# Reshaping a minibinder for a transthyretin-like protein

Our target is a transthyretin-like protein from Strongyloidea.

Target sequence: MIRLFVIVSILFMGAAFRDQSIAVKGRLICGAKPATDVLLKLWDEDIAWPDPHDLLDQSYSNSSGEFHLTGATREFTAMEPVLSIYHDCNDGIKSGMRKLSFGLPDQYITAGLTPAKVADIGVINLELSYKEEERVDVYEEIAIEKEFILFSDRLK

Starting binder: MIYIKVDKDGNLYYKPKVYDKDGKELDADQIVIEPKNPDKKKTYARITDKDGKVVADDKNPFVLLQ

The two are predicted to dock like this:
């Protein structure tokens, strides 16, 4: 009797979770030049308590400033995907980095672990001053990145 | 944070708030297109003034002096 109740409870919880995925690509420039080796992170923003922002993927822009990130999650609530760009374009020798974040449209969230389409957000000029940008401490953001890399390697 | 939206034709877009070196807000309009052929789509933020004159794009990038 106890085993049957536990089995039913596990099956019910599994049916409540959903697989969700998203892919995003684009190109970064700093004025007239490609913005190369720029750190990008793809997050699932979850404001429910407890509230860890889940890192879904990270990458660096290539020599042409291009990037492509893909993330997947299994959770009860709808994914809230955010792309964050950490850079020092036009920043001189200031401490920390400029952070520019884009909320991605939920029309690009695929039901399942494999994205059906890629959100192409075009060319972003990082030299511009954006109202929505912020300045972040590199050490705090890098610490989260390291734990994601170690965790991802264990799943393979 | 800048929210990317989808228009009625399926194009991605956003309108960032951007400022020049004197702190004046610029009209900015960017069309992000999910392209059939990405090499042929315009993918750069276009910045216009209040009269619709283009002040920055991928051919004439704006340099912010702060």
């Amino acid at each position: 009797m106890i085993r049957l109740f536990v089995i039913v409870s596990i099956l019910f919880m599994g049916a409540a979770f959903r697989d969700q995925s998203i892919a995003v690509k684009g190109r970064l420039i700093c004025g007239a030049k490609p913005a190369t080796d720029v750190l990008l992170k793809l997050w699932d923003e979850d404001i429910a308590w407890p509230d860890p922002h889940d890192l879904l993927d990270q990458s660096y822009s290539n020599s042409s400033g291009e990037f492509h990130l893909t993330g997947a999650t299994r959770e009860f609530t709808a994914m809230e995907p955010v792309l964050s760009i950490y850079h020092d374009c036009n920043d001189g020798i200031k401490s920390g980095m400029r952070k520019l974040s884009f909320g991605l449209p939920d029309q690009y969230i695929t039901a399942g672990l494999t994205p059906a389409k890629v959100a192409d957000i075009g060319v972003i000029n990082l030299e511009l001053s954006y109202k929505e940008e912020e300045r972040v401490d590199v050490y705090e953001e890098i610490a989260i990145e390291k734990e994601f890399i170690l965790f991802s390697d264990r799943l393979k | 944070m800048i929210y990317i939206k989808v228009d009625k034709d399926g194009n991605l877009y956003y309108k960032p708030k951007v400022y020049d070196k004197d702190g004046k807000e610029l009209d900015a309009d960017q069309i992000v297109i999910e392209p059939k052929n990405p090499d042929k789509k315009k993918t750069y933020a276009r910045i216009t003034d209040k009269d619709g004159k283009v002040v920055a794009d991928d051919k004439n990038p704006f340099v912010l002096l702060q």

Every structure and outcome here is computed, and none has been checked by experiment.

## I4→D/I33→V/P61→K

It seems, from the prediction, that the binder carrying I4→D/I33→V/P61→K binds far less strongly than the starting design, our running best. Originally I4, in the binder's first strand, lies against target F102, P105 and I121 and pairs its backbone with G103. In the binder's loops, I33 grazes target D120 and P61 meets target G31 and A32. The variant cannot be placed reliably. Burying a charge is a plausible cause, but we cannot separate the three changes.

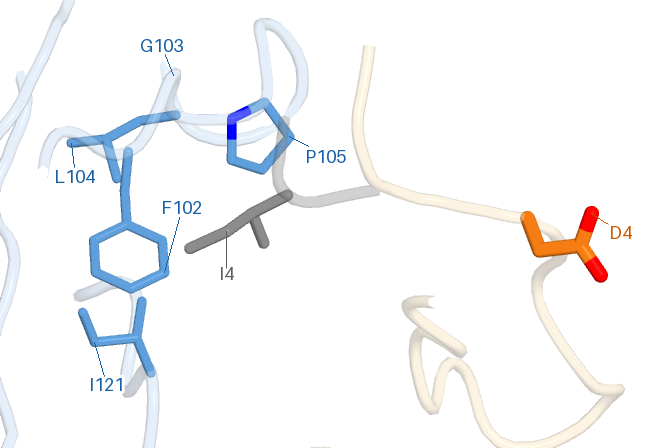
I4→D laid onto the earlier pose near target F102, P105 and I121, with the old side chain gray, the new orange and target residues blue. In every panel, a dashed line is a polar contact in that particular model; the text counts only contacts that most of the models share.

## I4→L

If I4→L is tested, it is expected to come out behind the running best. Isoleucine's seat on target F102, P105 and I121 gives way to an uncertain pose. Leucine is similarly greasy, so shape probably matters here too.

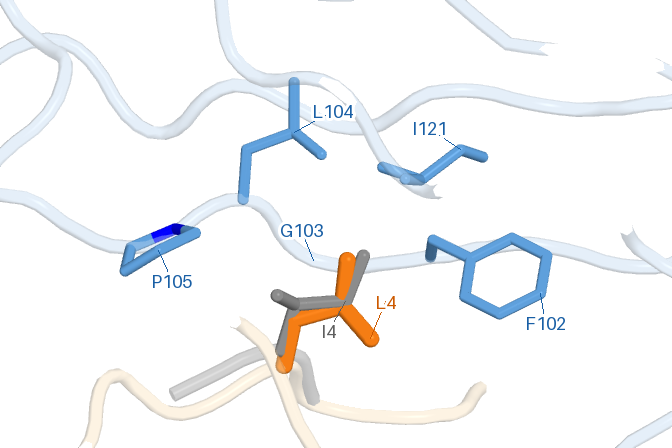
I4→L beside target F102, P105 and I121.

## M1→I

With M1→I, predicted engagement is comparable to the running best, so we keep methionine. This terminal residue still touches target V82, S101 and F102. It lets go of target G103, but binder Y3 picks that up, perhaps compensating.

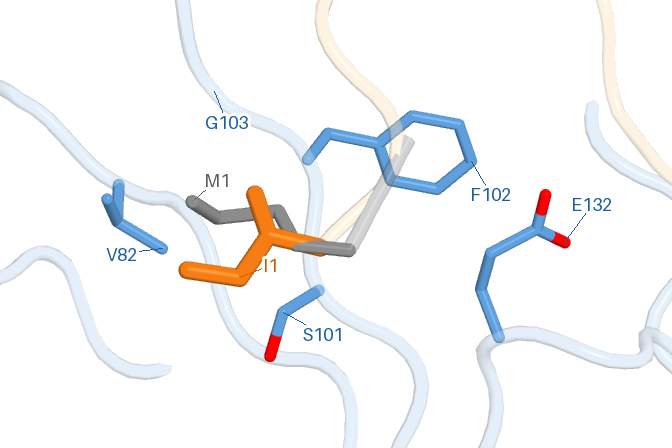
M1→I beside target V82, S101, F102 and G103.

## K17→I/V32→I/F62→E

After K17→I/V32→I/F62→E, the binder is predicted to bind tighter, and we carry all three forward. In its second strand, I17 keeps lysine's backbone pairing and packing with target K131 and adds a backbone hydrogen bond to E132. In the third strand, I32 reaches target G122 as well as I121. Loop residue 62 leaves target L128 and only brushes A32. Binder E25 also gains a salt bridge to target K131. Removing a nearby positive charge may favor that bridge, though no single change can take the credit.

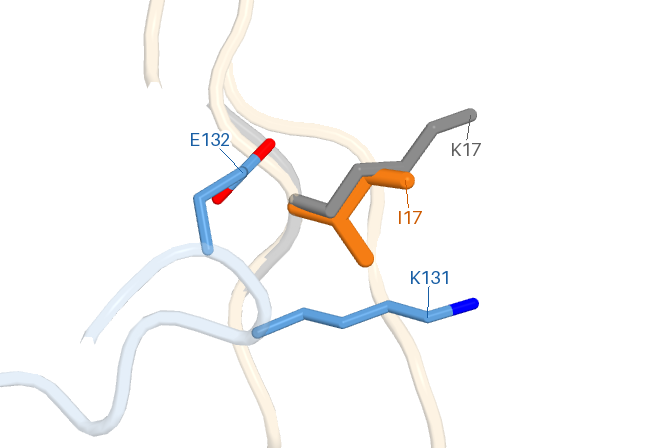
K17→I beside target K131 and E132.

## P16→A

Predicted affinity after P16→A stands above that of the running best, so alanine stays. Either residue rests on target Y130, but now binder I2 reaches that ring too, and binder V18 meets target S129. Proline constrains a strand, and a small, less rigid replacement may let its neighbors settle.

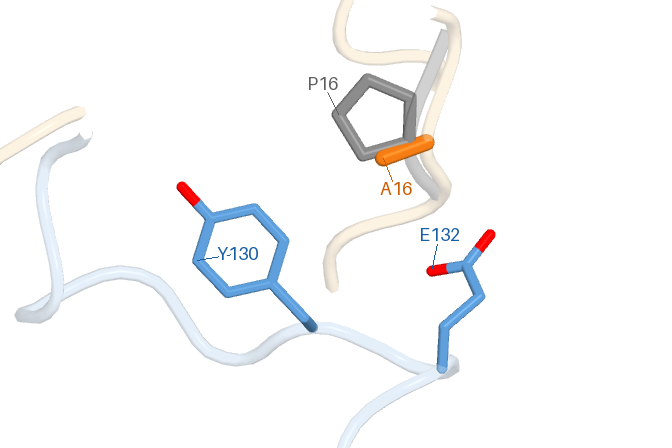
P16→A beside target Y130 and E132.

## E25→D

The modelled E25→D variant seems to bind less strongly than the running best. This third-strand residue still forms its salt bridge with target K131, but binder I17 loses its hydrogen bond to target E132. Perhaps the shorter acid holds the bridge only by disturbing the nearby geometry.

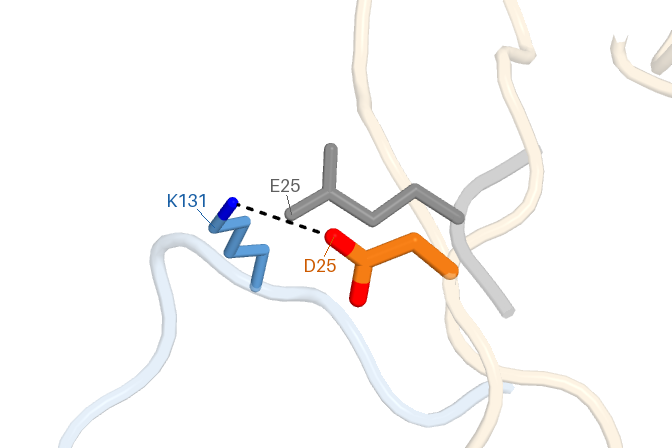
E25→D beside target K131.

## I4→M

Put to the test, I4→M is expected to finish level with the running best, and we retain isoleucine. Methionine keeps target F102, I121 and the G103 pairing but releases P105. Binder L12 moves from target Y108 and A119 onto P105 and I121. Methionine's flexibility may allow an accommodation that leucine could not make at position 4.

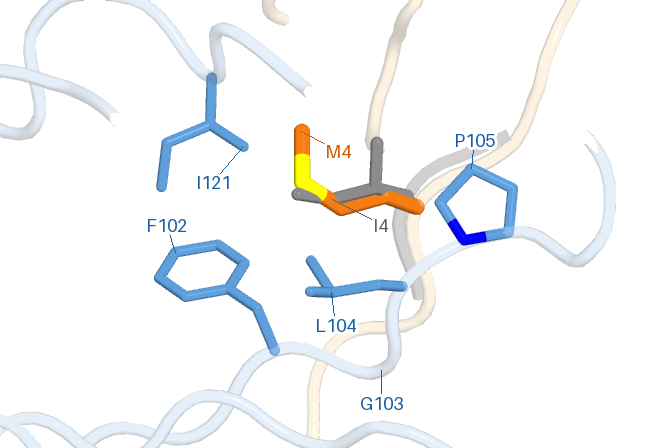
I4→M beside target F102, P105 and I121.

## I2→H

I2→H reduces predicted engagement relative to the running best. This first-strand position still pairs with target S101 and G103 and touches F102. However, histidine trades packing against target Y130 and E132 for a hydrogen bond to the K131 backbone, and binder I17 loses its bond to E132. The polar contact apparently does not repay those losses.

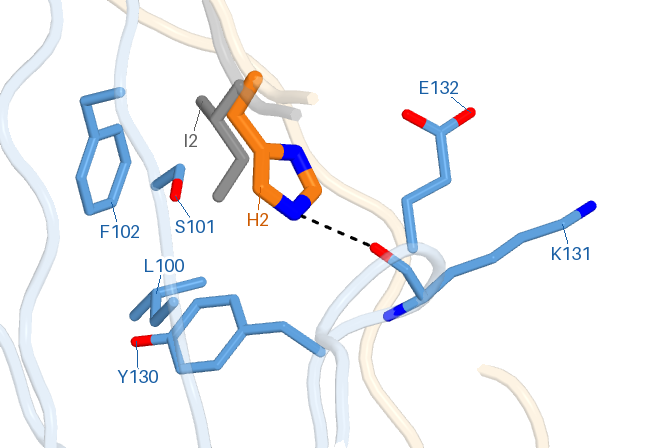
I2→H among target F102, Y130, K131 and E132.

## I17→F

After I17→F, we expect looser binding than the running best. Phenylalanine keeps the same interactions with target K131 and E132, and binder M1 even regains target F102. The contacts do not explain this result.

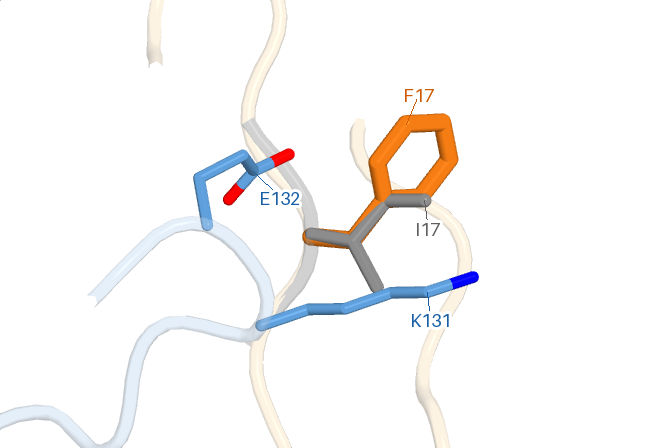
I17→F beside target K131 and E132.

## I47→A

Computed affinity after I47→A falls below that of the running best. In the fourth strand, isoleucine only skims target L128, and alanine makes no lasting contact. Other contacts reshuffle, with binder V18 losing target S129 and binder Q30 losing its hydrogen bond to target V123. The larger side chain may therefore support the surrounding binding surface.

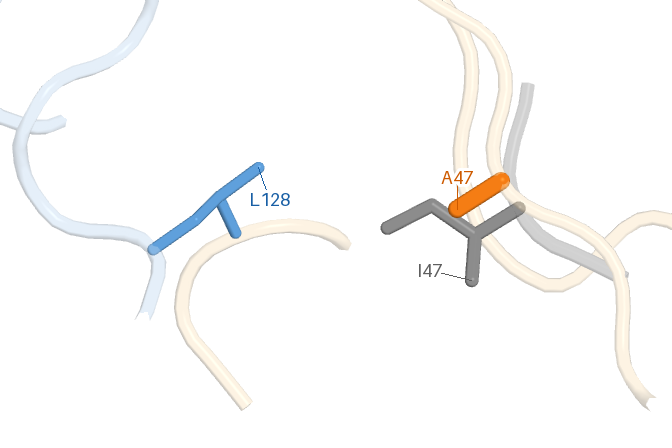
I47→A beside target L128.

## A16→I

In the prediction, A16→I appears to bind less strongly than the running best. Position 16 still touches target Y130, but binder I2 no longer does, and the hydrogen bonds from binder I17 and Q30 to target E132 and V123 disappear. With alanine ahead of both proline and isoleucine, we can infer that space is tight.

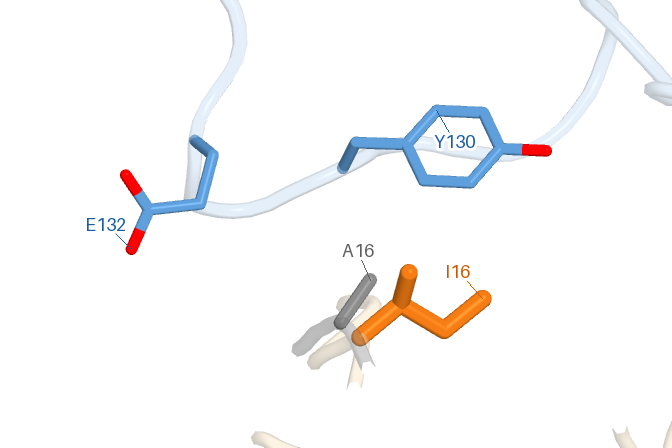
A16→I beside target Y130 and E132.

## I32→T

If tested, I32→T is predicted to come out ahead of the running best, and we adopt it. Contact at this third-strand position moves from target I121 to G122, while binder T43 gains a hydrogen bond to the backbone of target V123. A smaller, polar residue may suit this stretch of accessible backbone.

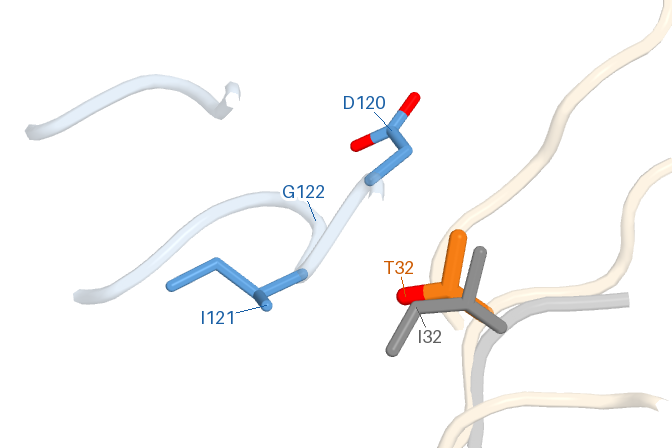
I32→T beside target D120, I121 and G122.

## Y19→T

With Y19→T, modelled engagement drops far below the running best. The second strand keeps its backbone pairing with target S129, but the packing against S129 and K131 is gone. Threonine probably cannot replace the broad surface that a ring offers to a lysine's long side chain.

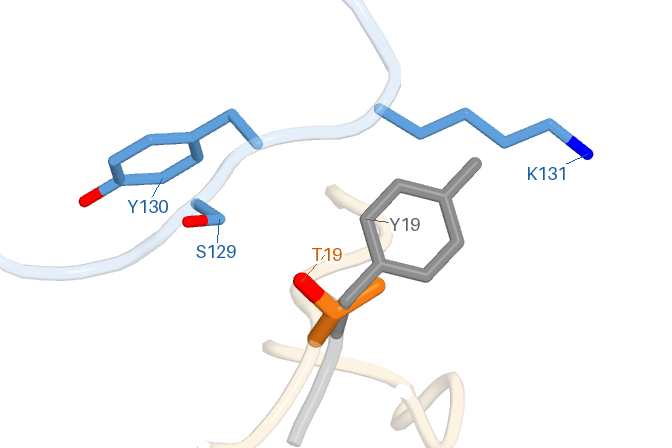
Y19→T beside target S129, Y130 and K131.

## I2→V/G10→F/A16→D

After I2→V/G10→F/A16→D, the design is expected to bind much more loosely than the running best. Valine keeps its backbone pairing but no longer reaches target Y130 or E132. In the second strand, F10 meets target Q107, where glycine only grazed Y108. Binder D16 stays on target Y130 but brings a negative charge near E132, and binder E25 loses its bridge to target K131. Repulsion and lost packing are both plausible causes, and neither is isolated.

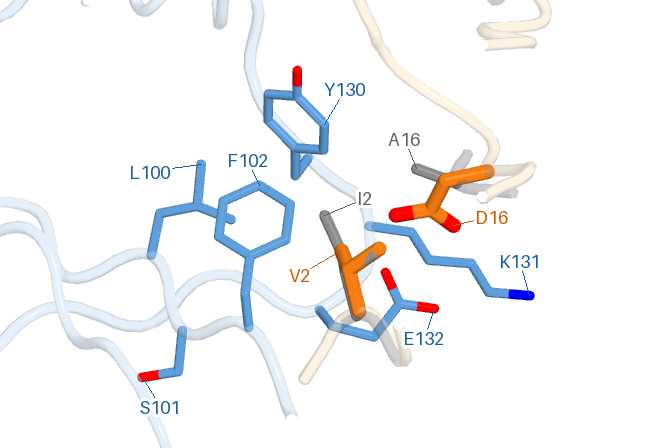
I2→V/A16→D among target F102, Y130, K131 and E132.

## K41→P

Predicted affinity after K41→P rises above that of the running best, so we carry it forward. The binder's loop lysine forms a salt bridge with target D120 but also sits near the like charge of target K25. Proline has no persistent target contact, while binder T32 gains a hydrogen bond to the backbone of target G122. Relieved repulsion or a stiffer loop may outweigh the lost bridge.

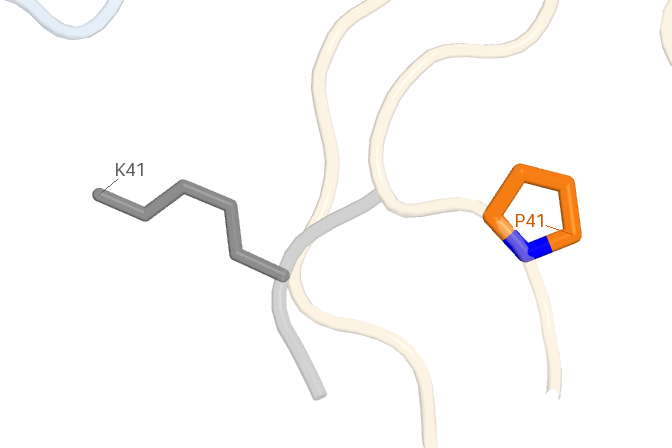
K41→P, with the old binder laid onto the new pose and no target residue close enough to draw.

## I47→E

The modelled I47→E variant seems to bind far less strongly than the running best. Isoleucine by now sits against target L128. Glutamate loses that contact, the binder shifts, and contacts with target S129, K131 and E132 fall away. Taken with the alanine result, this suggests that position 47 needs hydrophobic bulk.

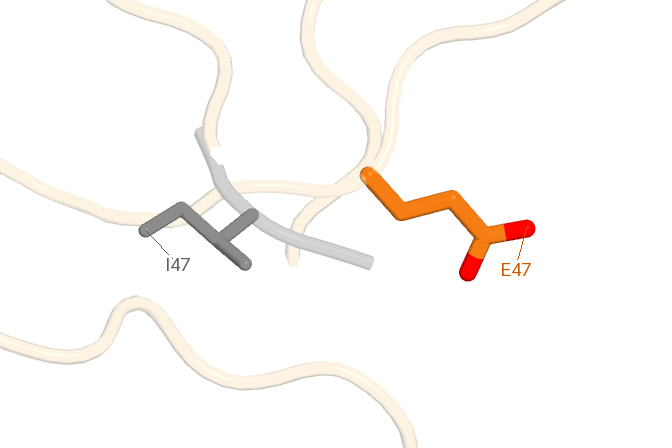
I47→E, with the old binder laid onto the new pose and no target residue within drawing range.

## K17→I/V32→T/F62→E/P16→A/K41→P together

Our best design overall is the one reached with K41→P. It carries these five changes, has a confidently modelled interface, and is predicted to bind far better than the start.

Final binder: MIYIKVDKDGNLYYKAIVYDKDGKELDADQITIEPKNPDKPKTYARITDKDGKVVADDKNPEVLLQ

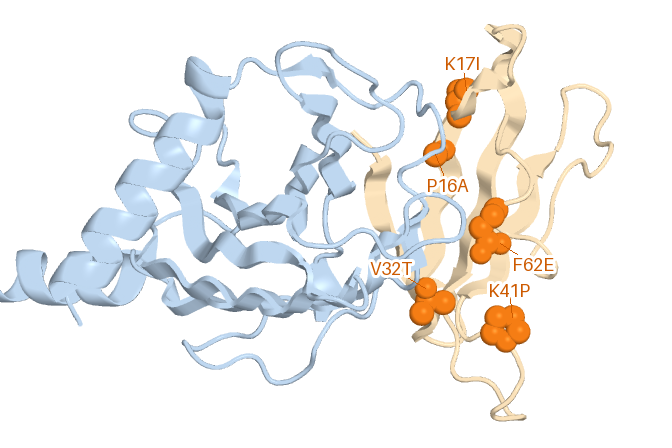
The final complex, with the target pale blue, the binder pale orange and side chains that differ from the start as orange spheres.

So what does this target want? The predictions favor backbone pairing along two stretches: binder I2 and I4 with target S101 and G103, and binder I17 and Y19 with target K131 and S129. On that frame, they favor isoleucine at binder position 2 to span target F102 and Y130, isoleucine or methionine at 4, and a small alanine at 16. Around target K131, they prefer isoleucine over phenylalanine at binder position 17, tyrosine at 19 and the reach of glutamate at 25. Elsewhere in the binder, they favor threonine at 32 against the target's backbone, proline at 41, and isoleucine at 47 beside target L128.

They argue against leucine at binder position 4, histidine at 2, bulk at 16, and trimming 19 or 47. Acids at 4, 16 and 47 all accompany large predicted losses, although only the one at 47 is tested alone.